Designing a minibinder against a bacterial DUF523 domain-containing protein

The starting design was a helical minibinder of 65 residues, modelled against a bacterial DUF523 domain-containing protein.

Target sequence: MARRSRRLILLAHCILNQNAVVQPLARAPAVLQGVVSACVEAGVGLLQLPCPEMVARGPERAQDDRRGYDNDAYRALCRNLLAPLVAQVRAYRDAGYEVVGLVGIGNSPSCGLDTTNEGGARPGRGVFMEELLALLPELEGRYLEVPRRYGQDPAVTAAFDVRLQSFCAKGDLP

Starting binder sequence: QERISRSEFYDLIVEVGEERFPGDDFESEDLIEDAMAGNSYSEVERLSDDEFQALARRFRRKYVQ

Predicted complex (target, then binder):
């Protein structure tokens, strides 16, 4: 009991497994190490989200945008994949554990939280994240989004890692 | 200028981004950040109508007119 932090964070699937990303959009060979390191240093356990695009279309899928994913079948798939995760999150919360928040992927048609792609880069939310927040509305306002330039621009990367460390320390950002 | 919905505003941002920076995801991301004036998507969705219209007018003056 004393050794467990009782704190956890939900991470978009590809943060912990870049092999799930459409090939031209991968930012690292395996994991986004800086994101993982920031969470680990803050004493926060990692709860990986499923990758709905992987399940729907596989690892060799063509790049598509929100228009290609926003349909009833895909949304039902998202809800089915989320059900066991949502049950875990609720069990943790009922037991008094802190769910710090959620980290999504900027510009993603499924995993965007502030930005998505729909005919181009657009303010908005990915389809999977819309379904997630409908099931766990308490996460609204408790999220960060990995920026498009993460892993490509050192200043953007460092700034995000600092934001994430602060986010994990507070857990209840507005 | 005419009042617009949030959805219309976001579509306008896409239109401007594709017109000025075709195929350039980094410049389009910078455009979004400027258009939202540092607000998150969630924060813009919660603005009052008058606050939102002011945000949208700022964008239109800078990029559309």
């Amino acid at each position: 009991m004393a050794r467990r932090s009782r704190r956890l964070i939900l991470l978009a699937h590809c943060i912990l497994n870049q092999n799930a990303v459409v090939q031209p959009l991968a930012r690292a060979p395996a994991v986004l190490q800086g994101v993982v390191s920031a969470c680990v240093e803050a004493g926060v356990g990692l709860l990986q989200l499923p990758c709905p695009e992987m399940v729907a279309r596989g690892p060799e899928r063509a790049q598509d945008d929100r228009r290609g994913y926003d349909n009833d079948a895909y949304r039902a798939l998202c809800r089915n994949l989320l059900a066991p995760l949502v049950a875990q999150v609720r069990a943790y919360r009922d037991a008094g554990y802190e769910v710090v928040g959620l980290v999504g992927i900027g510009n993603s048609p499924s995993c965007g939280l502030d930005t998505t792609n729909e005919g181009g880069a657009r303010p908005g939310r990915g389809v999977f994240m819309e379904e997630l927040l409908a099931l766990l509305p308490e996460l609204e306002g408790r999220y960060l989004e990995v920026p498009r330039r993460y892993g490509q621009d050192p200043a953007v990367t460092a700034a995000f890692d600092v934001r994430l460390q602060s986010f994990c320390a507070k857990g209840d950002l507005p | 200028q005419e009042r617009i919905s949030r959805s219309e505003f976001y579509d306008l941002i896409v239109e401007v981004g594709e017109e000025r920076f075709p195929g350039d995801d980094f410049e389009s991301e910078d455009l979004i950040e400027d258009a939202m004036a540092g607000n998150s998507y969630s924060e813009v969705e919660r603005l009052s109508d008058d606050e939102f219209q002011a945000l949208a007018r700022r964008f239109r003056r800078k990029y559309v007119q």

Below, residues numbered above 100 are the target's, and the others are the binder's. Helix 1 lay along the stretch from G119 to P123, with D11 salt-bridged to R122. Helix 2 presented D25 and D30 to R148 and R149, while I32 and M36 rested on P123. In helix 3, Y41 lay against D114 and P123 through R125, and S42 hydrogen-bonded to E140. All structures and binding effects here are computed estimates that only experiments could confirm.

1. The first round replaced I with L at position 32, in helix 2, where isoleucine sat against A121, R122 and P123. This was predicted to impair binding. Leucine reached the same residues, but Y41 lost its backbone hydrogen bond to D114. Moving the side chain's branch point may have disturbed a close fit.

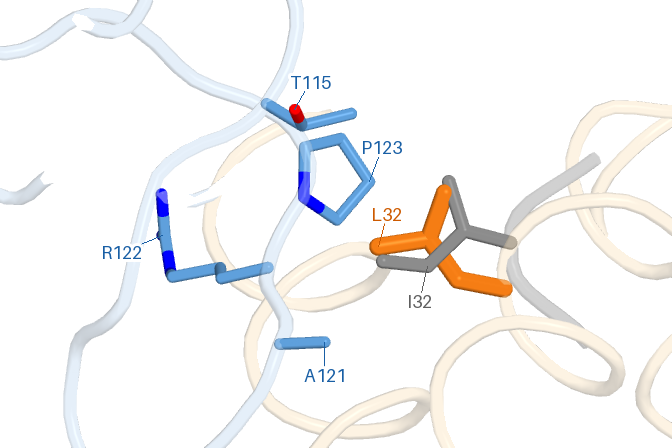
I to L at position 32 near target T115, A121, R122 and P123, with the old side chain gray, the new one orange and target residues blue. Each close-up shows one of several predicted models, with close polar atoms joined by dashes; the description keeps to bonds found in a majority of the models.

2. Next came D to E at position 30, whose aspartate formed a salt bridge from helix 2 to R149. Predicted binding was essentially unchanged. Glutamate made no lasting contact and F26 slipped off R148, so this bridge seemed dispensable. The starting design remained the current lead.

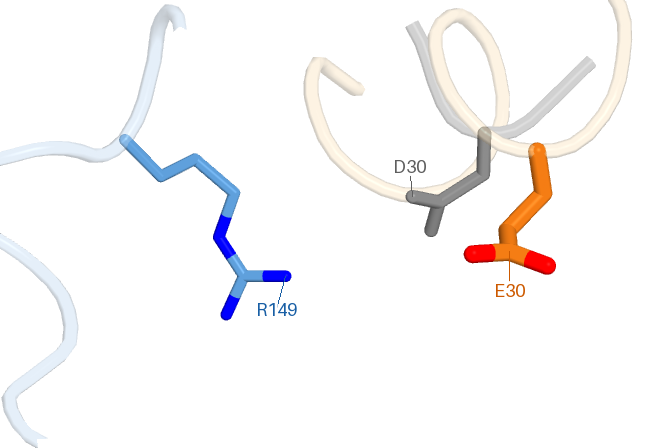
D to E at position 30, beside target R149.

3. The replacement of S with Y at position 40 involved a loop serine that only grazed D114 and Y143. It was computed to be strongly unfavorable. No reliable bound arrangement emerged, perhaps because the loop had no room for an aromatic ring.

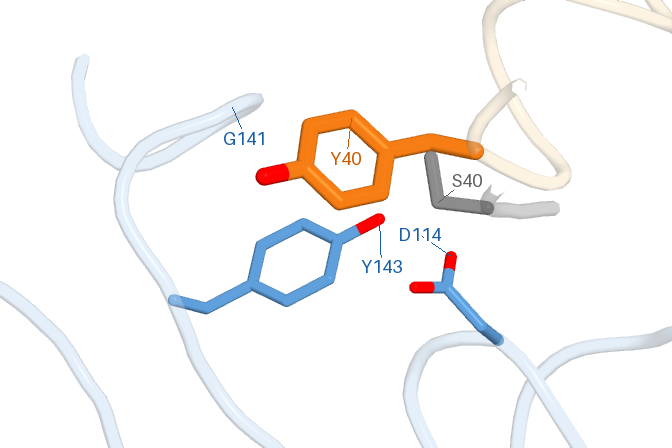
S to Y at position 40, with target D114, G141 and Y143.

4. Two replacements were made in helix 2: D to S at position 25 and E to Y at position 33. D25 had paired with R148, while E33 had no persistent partner. Together they were predicted to improve binding, and this design became the current lead. S25 hydrogen-bonded to R148, and Y33 lay against T115, E145 and P147, with a hydrogen bond to E145. E27 gained a salt bridge to R149, and E29 reached G106 and the N107 backbone, although helix 1 lost some contact. Tyrosine plausibly suited the acidic E145 better than glutamate had, but this round could not divide the credit.

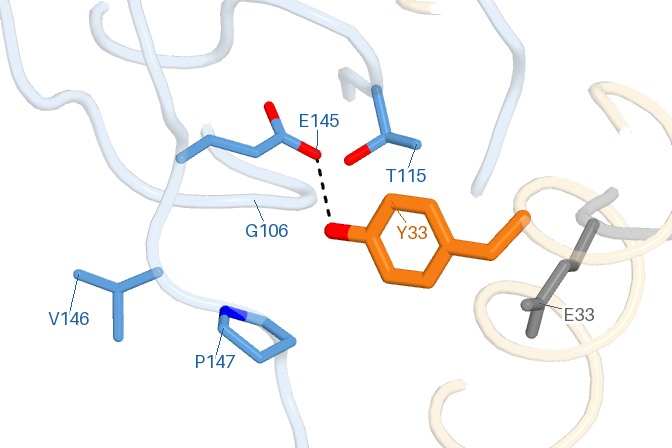
E to Y at position 33, with target G106, T115, E145, V146 and P147.

5. This round combined E to D at position 29 with Y to Q at position 33. E29 had hydrogen-bonded to T115 and the backbones of N107 and R148, and Y33 had covered T115, E145 and P147. The pair was predicted to diminish binding. D29 kept only R148, now through a salt bridge, and Q33 found no steady partner. The shorter acid and the missing ring could each have contributed.

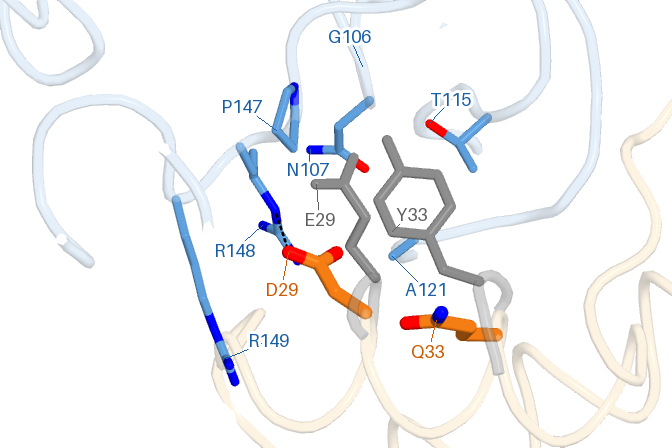
E to D at position 29 and Y to Q at position 33, with target residues including N107, T115, P147 and R148.

6. I was replaced with F at position 32, where the current lead touched T115 and A121 through P123. The change was expected to hurt badly, and the binder could no longer be placed with confidence. Taken with the leucine result, this suggested a space closely matched to isoleucine's size and shape.

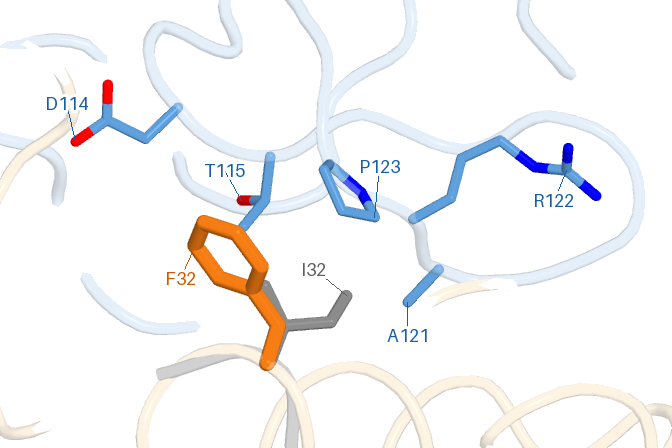
I to F at position 32, with target D114, T115, A121, R122 and P123.

7. In helix 1, V to W at position 14 altered a small side chain resting on R122. The complex was predicted to be greatly destabilized. With no dependable binding mode to inspect, crowding by the much larger indole was only a likely explanation.

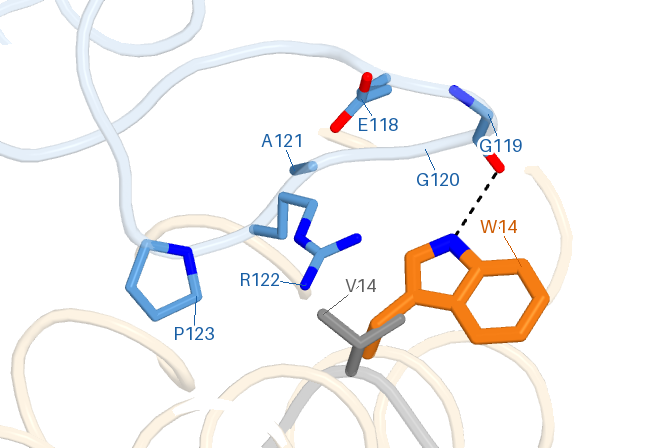
V to W at position 14, along target E118 through P123.

8. Y to F at position 33 removed the hydroxyl from the ring that lay on T115 and P147 and hydrogen-bonded to E145. This was computed to be highly unfavorable. F33 held no stable contact, E27 lost R149, and E29 lost G106 and N107, although helix 1 regained some packing. The hydroxyl's bond to E145 probably fixed the ring in place and helped seat helix 2.

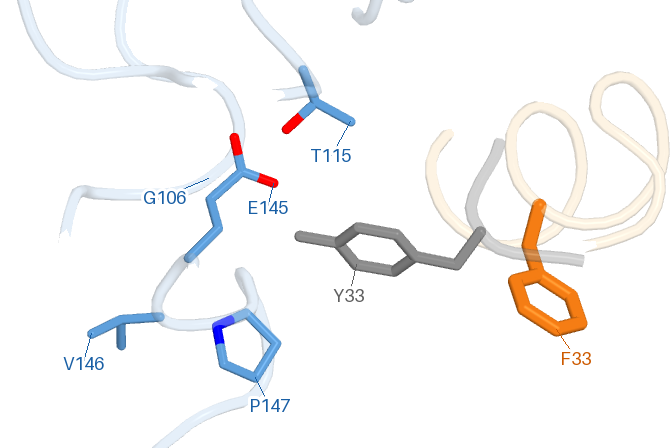
Y to F at position 33, with target G106, T115, E145, V146 and P147.

9. D to E at position 11 was paired with S to D at position 40. D11 had bridged to R122, and S40 had leaned on Y143. The combination was expected neither to help nor to hurt, and was not kept. E11 preserved the bridge, and D40 still touched Y143 despite sitting near the like charge of D114. Both seemed tolerated, though opposing effects could have cancelled.

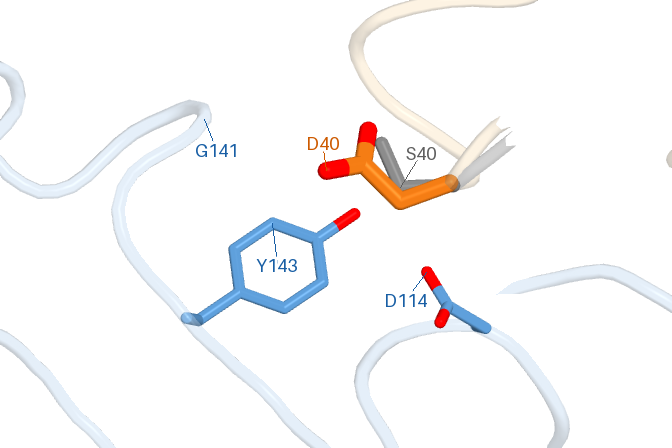
S to D at position 40, with target D114, G141 and Y143.

10. The next replacement was S to A at position 42, in helix 3, where serine hydrogen-bonded to R125, E140 and Y143. Binding was predicted to be severely impaired. Alanine kept the packing and backbone bond with Y143 but lost the side-chain bonds, and E29 let go of G106 and T115. A hydroxyl, able both to donate and to accept hydrogen bonds, apparently anchored this polar corner.

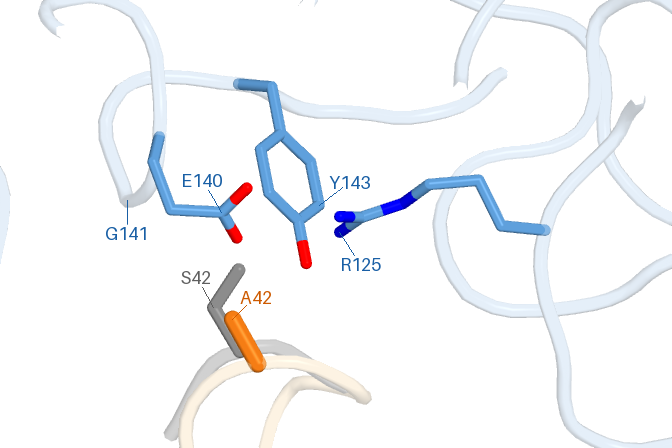
S to A at position 42, with target R125, E140, G141 and Y143.

11. I to L at position 13 changed a helix 1 residue that just brushed P123. It was predicted to diminish binding sharply. Leucine actually sat more fully on P123, but E29 lost G106, N107 and T115. The local contacts did not explain the result, though a shift in how the helices sat might have.

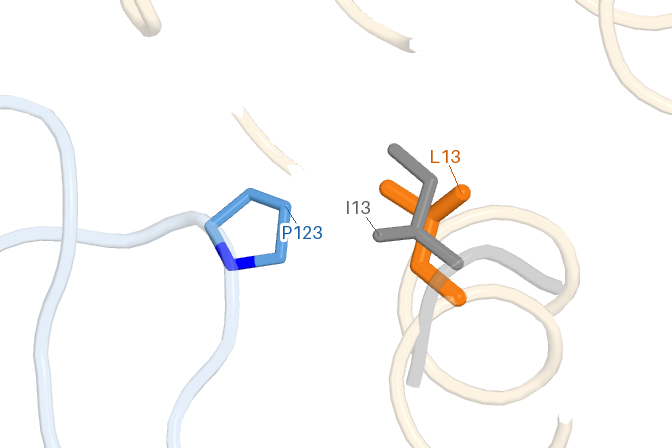
I to L at position 13, beside target P123.

12. At the binder's N terminus, Q was replaced with M at position 1, which had no regular contact with the target. This was computed to be favorable and was carried into the current lead. Methionine also stayed clear of the target, while I13 settled on P123 and E29 packed against T115. Any benefit was presumably indirect, with no evident mechanism.

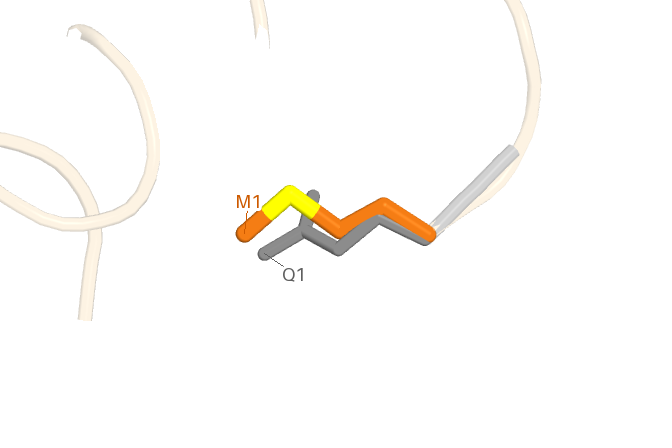
Q to M at position 1, with no target residue near enough to be drawn.

13. M to V at position 36 accompanied S to V at position 42. M36 had rested on P123, and S42 had bonded to R125, E140 and Y143. The pair was predicted to destabilize the complex considerably. V36 still reached P123, but V42 merely touched E140, and E29 lost its bonds to N107 and T115. Given the alanine result, the missing hydroxyl could have sufficed, leaving the effect of V36 unresolved.

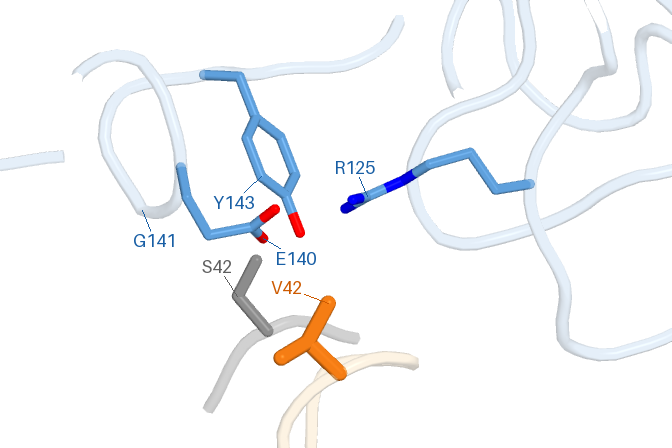
S to V at position 42, with target R125, E140, G141 and Y143.

14. This round made E to D at position 29 and Y to M at position 41. E29 had reached G106, N107, T115, P147 and R148, while Y41 had spanned D114 and P123 through R125, with backbone bonds to D114 and Y143. These replacements were expected to hurt substantially. D29 bridged to R148 but lost glutamate's hydrogen bonds. M41 gave up R125 and Y143, and S42 also lost its bond to R125. Shorter reach and the loss of a broad ring were both plausible causes.

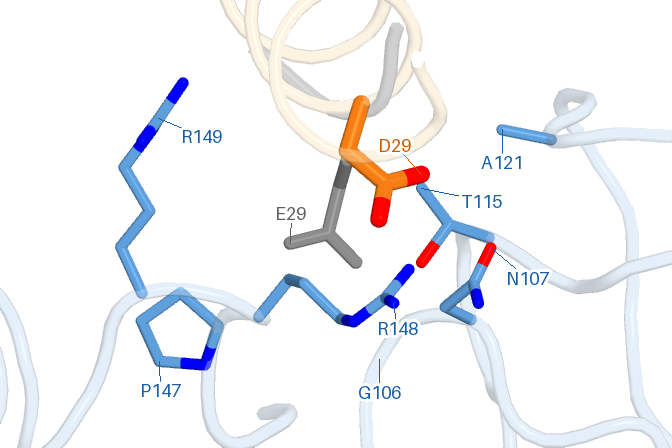
E to D at position 29, with target residues including G106, N107, T115, P147 and R148.

15. Y to R at position 33 put a positive charge where tyrosine had met T115, E145 and P147. It was computed to be unfavorable. Arginine formed no lasting contact, even with E145, and E27 lost R149 while E29 lost G106 and N107. The site seemed to need ring and hydroxyl together, rather than simply an opposite charge.

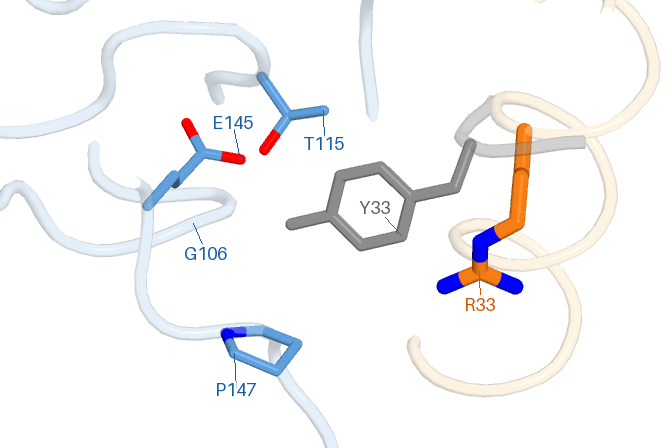
Y to R at position 33, with target G106, T115, E145 and P147.

16. In helix 2, M was replaced with F at position 36, where methionine lay on P123. This was predicted to boost binding, and the design became the current lead. Phenylalanine had the same partner, so the gain may have come from a better fit, since rigid aromatic faces stack well on proline.

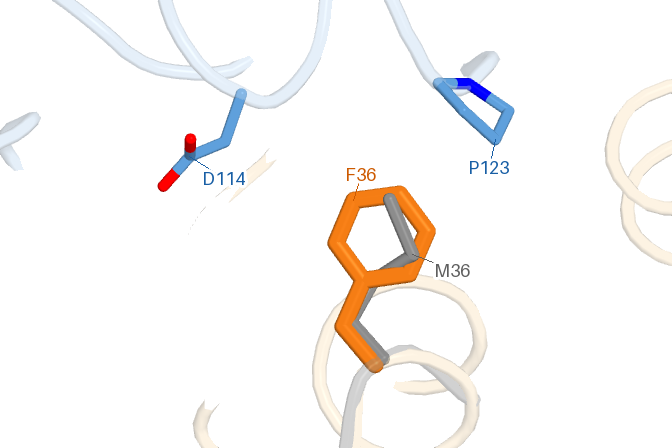
M to F at position 36, with target D114 and P123.

17. Y to V at position 10 was combined with F to R at position 26. Y10 had touched P123, and F26 had lain against R148, R149 and Q152. A large loss of binding was predicted. V10 kept P123, and R26 kept both arginines but lost Q152. E29 packed less against T115, and Y41 came off R125. A positive charge beside arginines was a likely liability, but the smaller residue at position 10 could also have mattered.

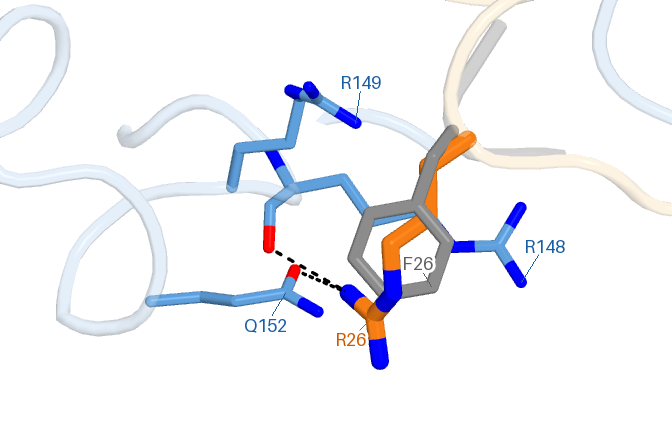
F to R at position 26, with target R148, R149 and Q152.

The best design overall came from round 16 and carried Q to M at position 1, D to S at position 25, E to Y at position 33 and M to F at position 36. It was predicted to bind far better than the start, with a confidently modelled interface.

Final binder sequence: MERISRSEFYDLIVEVGEERFPGDSFESEDLIYDAFAGNSYSEVERLSDDEFQALARRFRRKYVQ

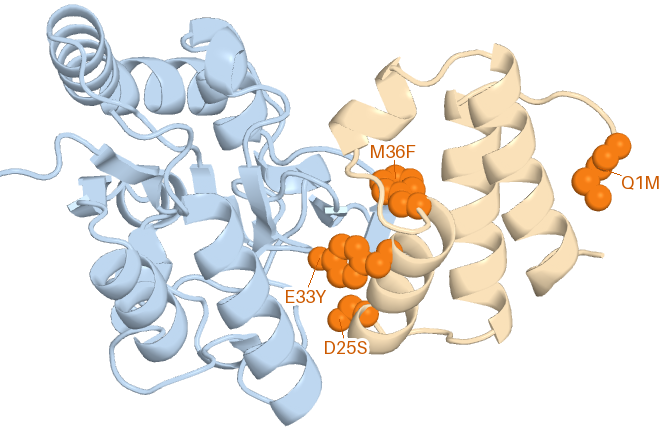
The final complex, with the target pale blue, the binder pale orange and side chains that differ from the start as orange spheres.

On this target, the predictions favored close nonpolar packing around R122 and P123, with isoleucine at binder positions 13 and 32, a compact valine at 14 and phenylalanine at 36. They also favored precisely placed hydroxyls: tyrosine at 33 for E145, and serine at 42 for R125, E140 and Y143. Glutamate at 29 and aromatics at 10, 26 and 41 looked worth keeping, though these were changed only in pairs. Acids faced the target's arginines at 11, 27 and 30, with apparent latitude in length at 11 and 30. The predictions argued against large rings at 14, 32 or 40, leucine at 13 or 32, losing either key hydroxyl and, more tentatively, a positive charge beside R148 and R149.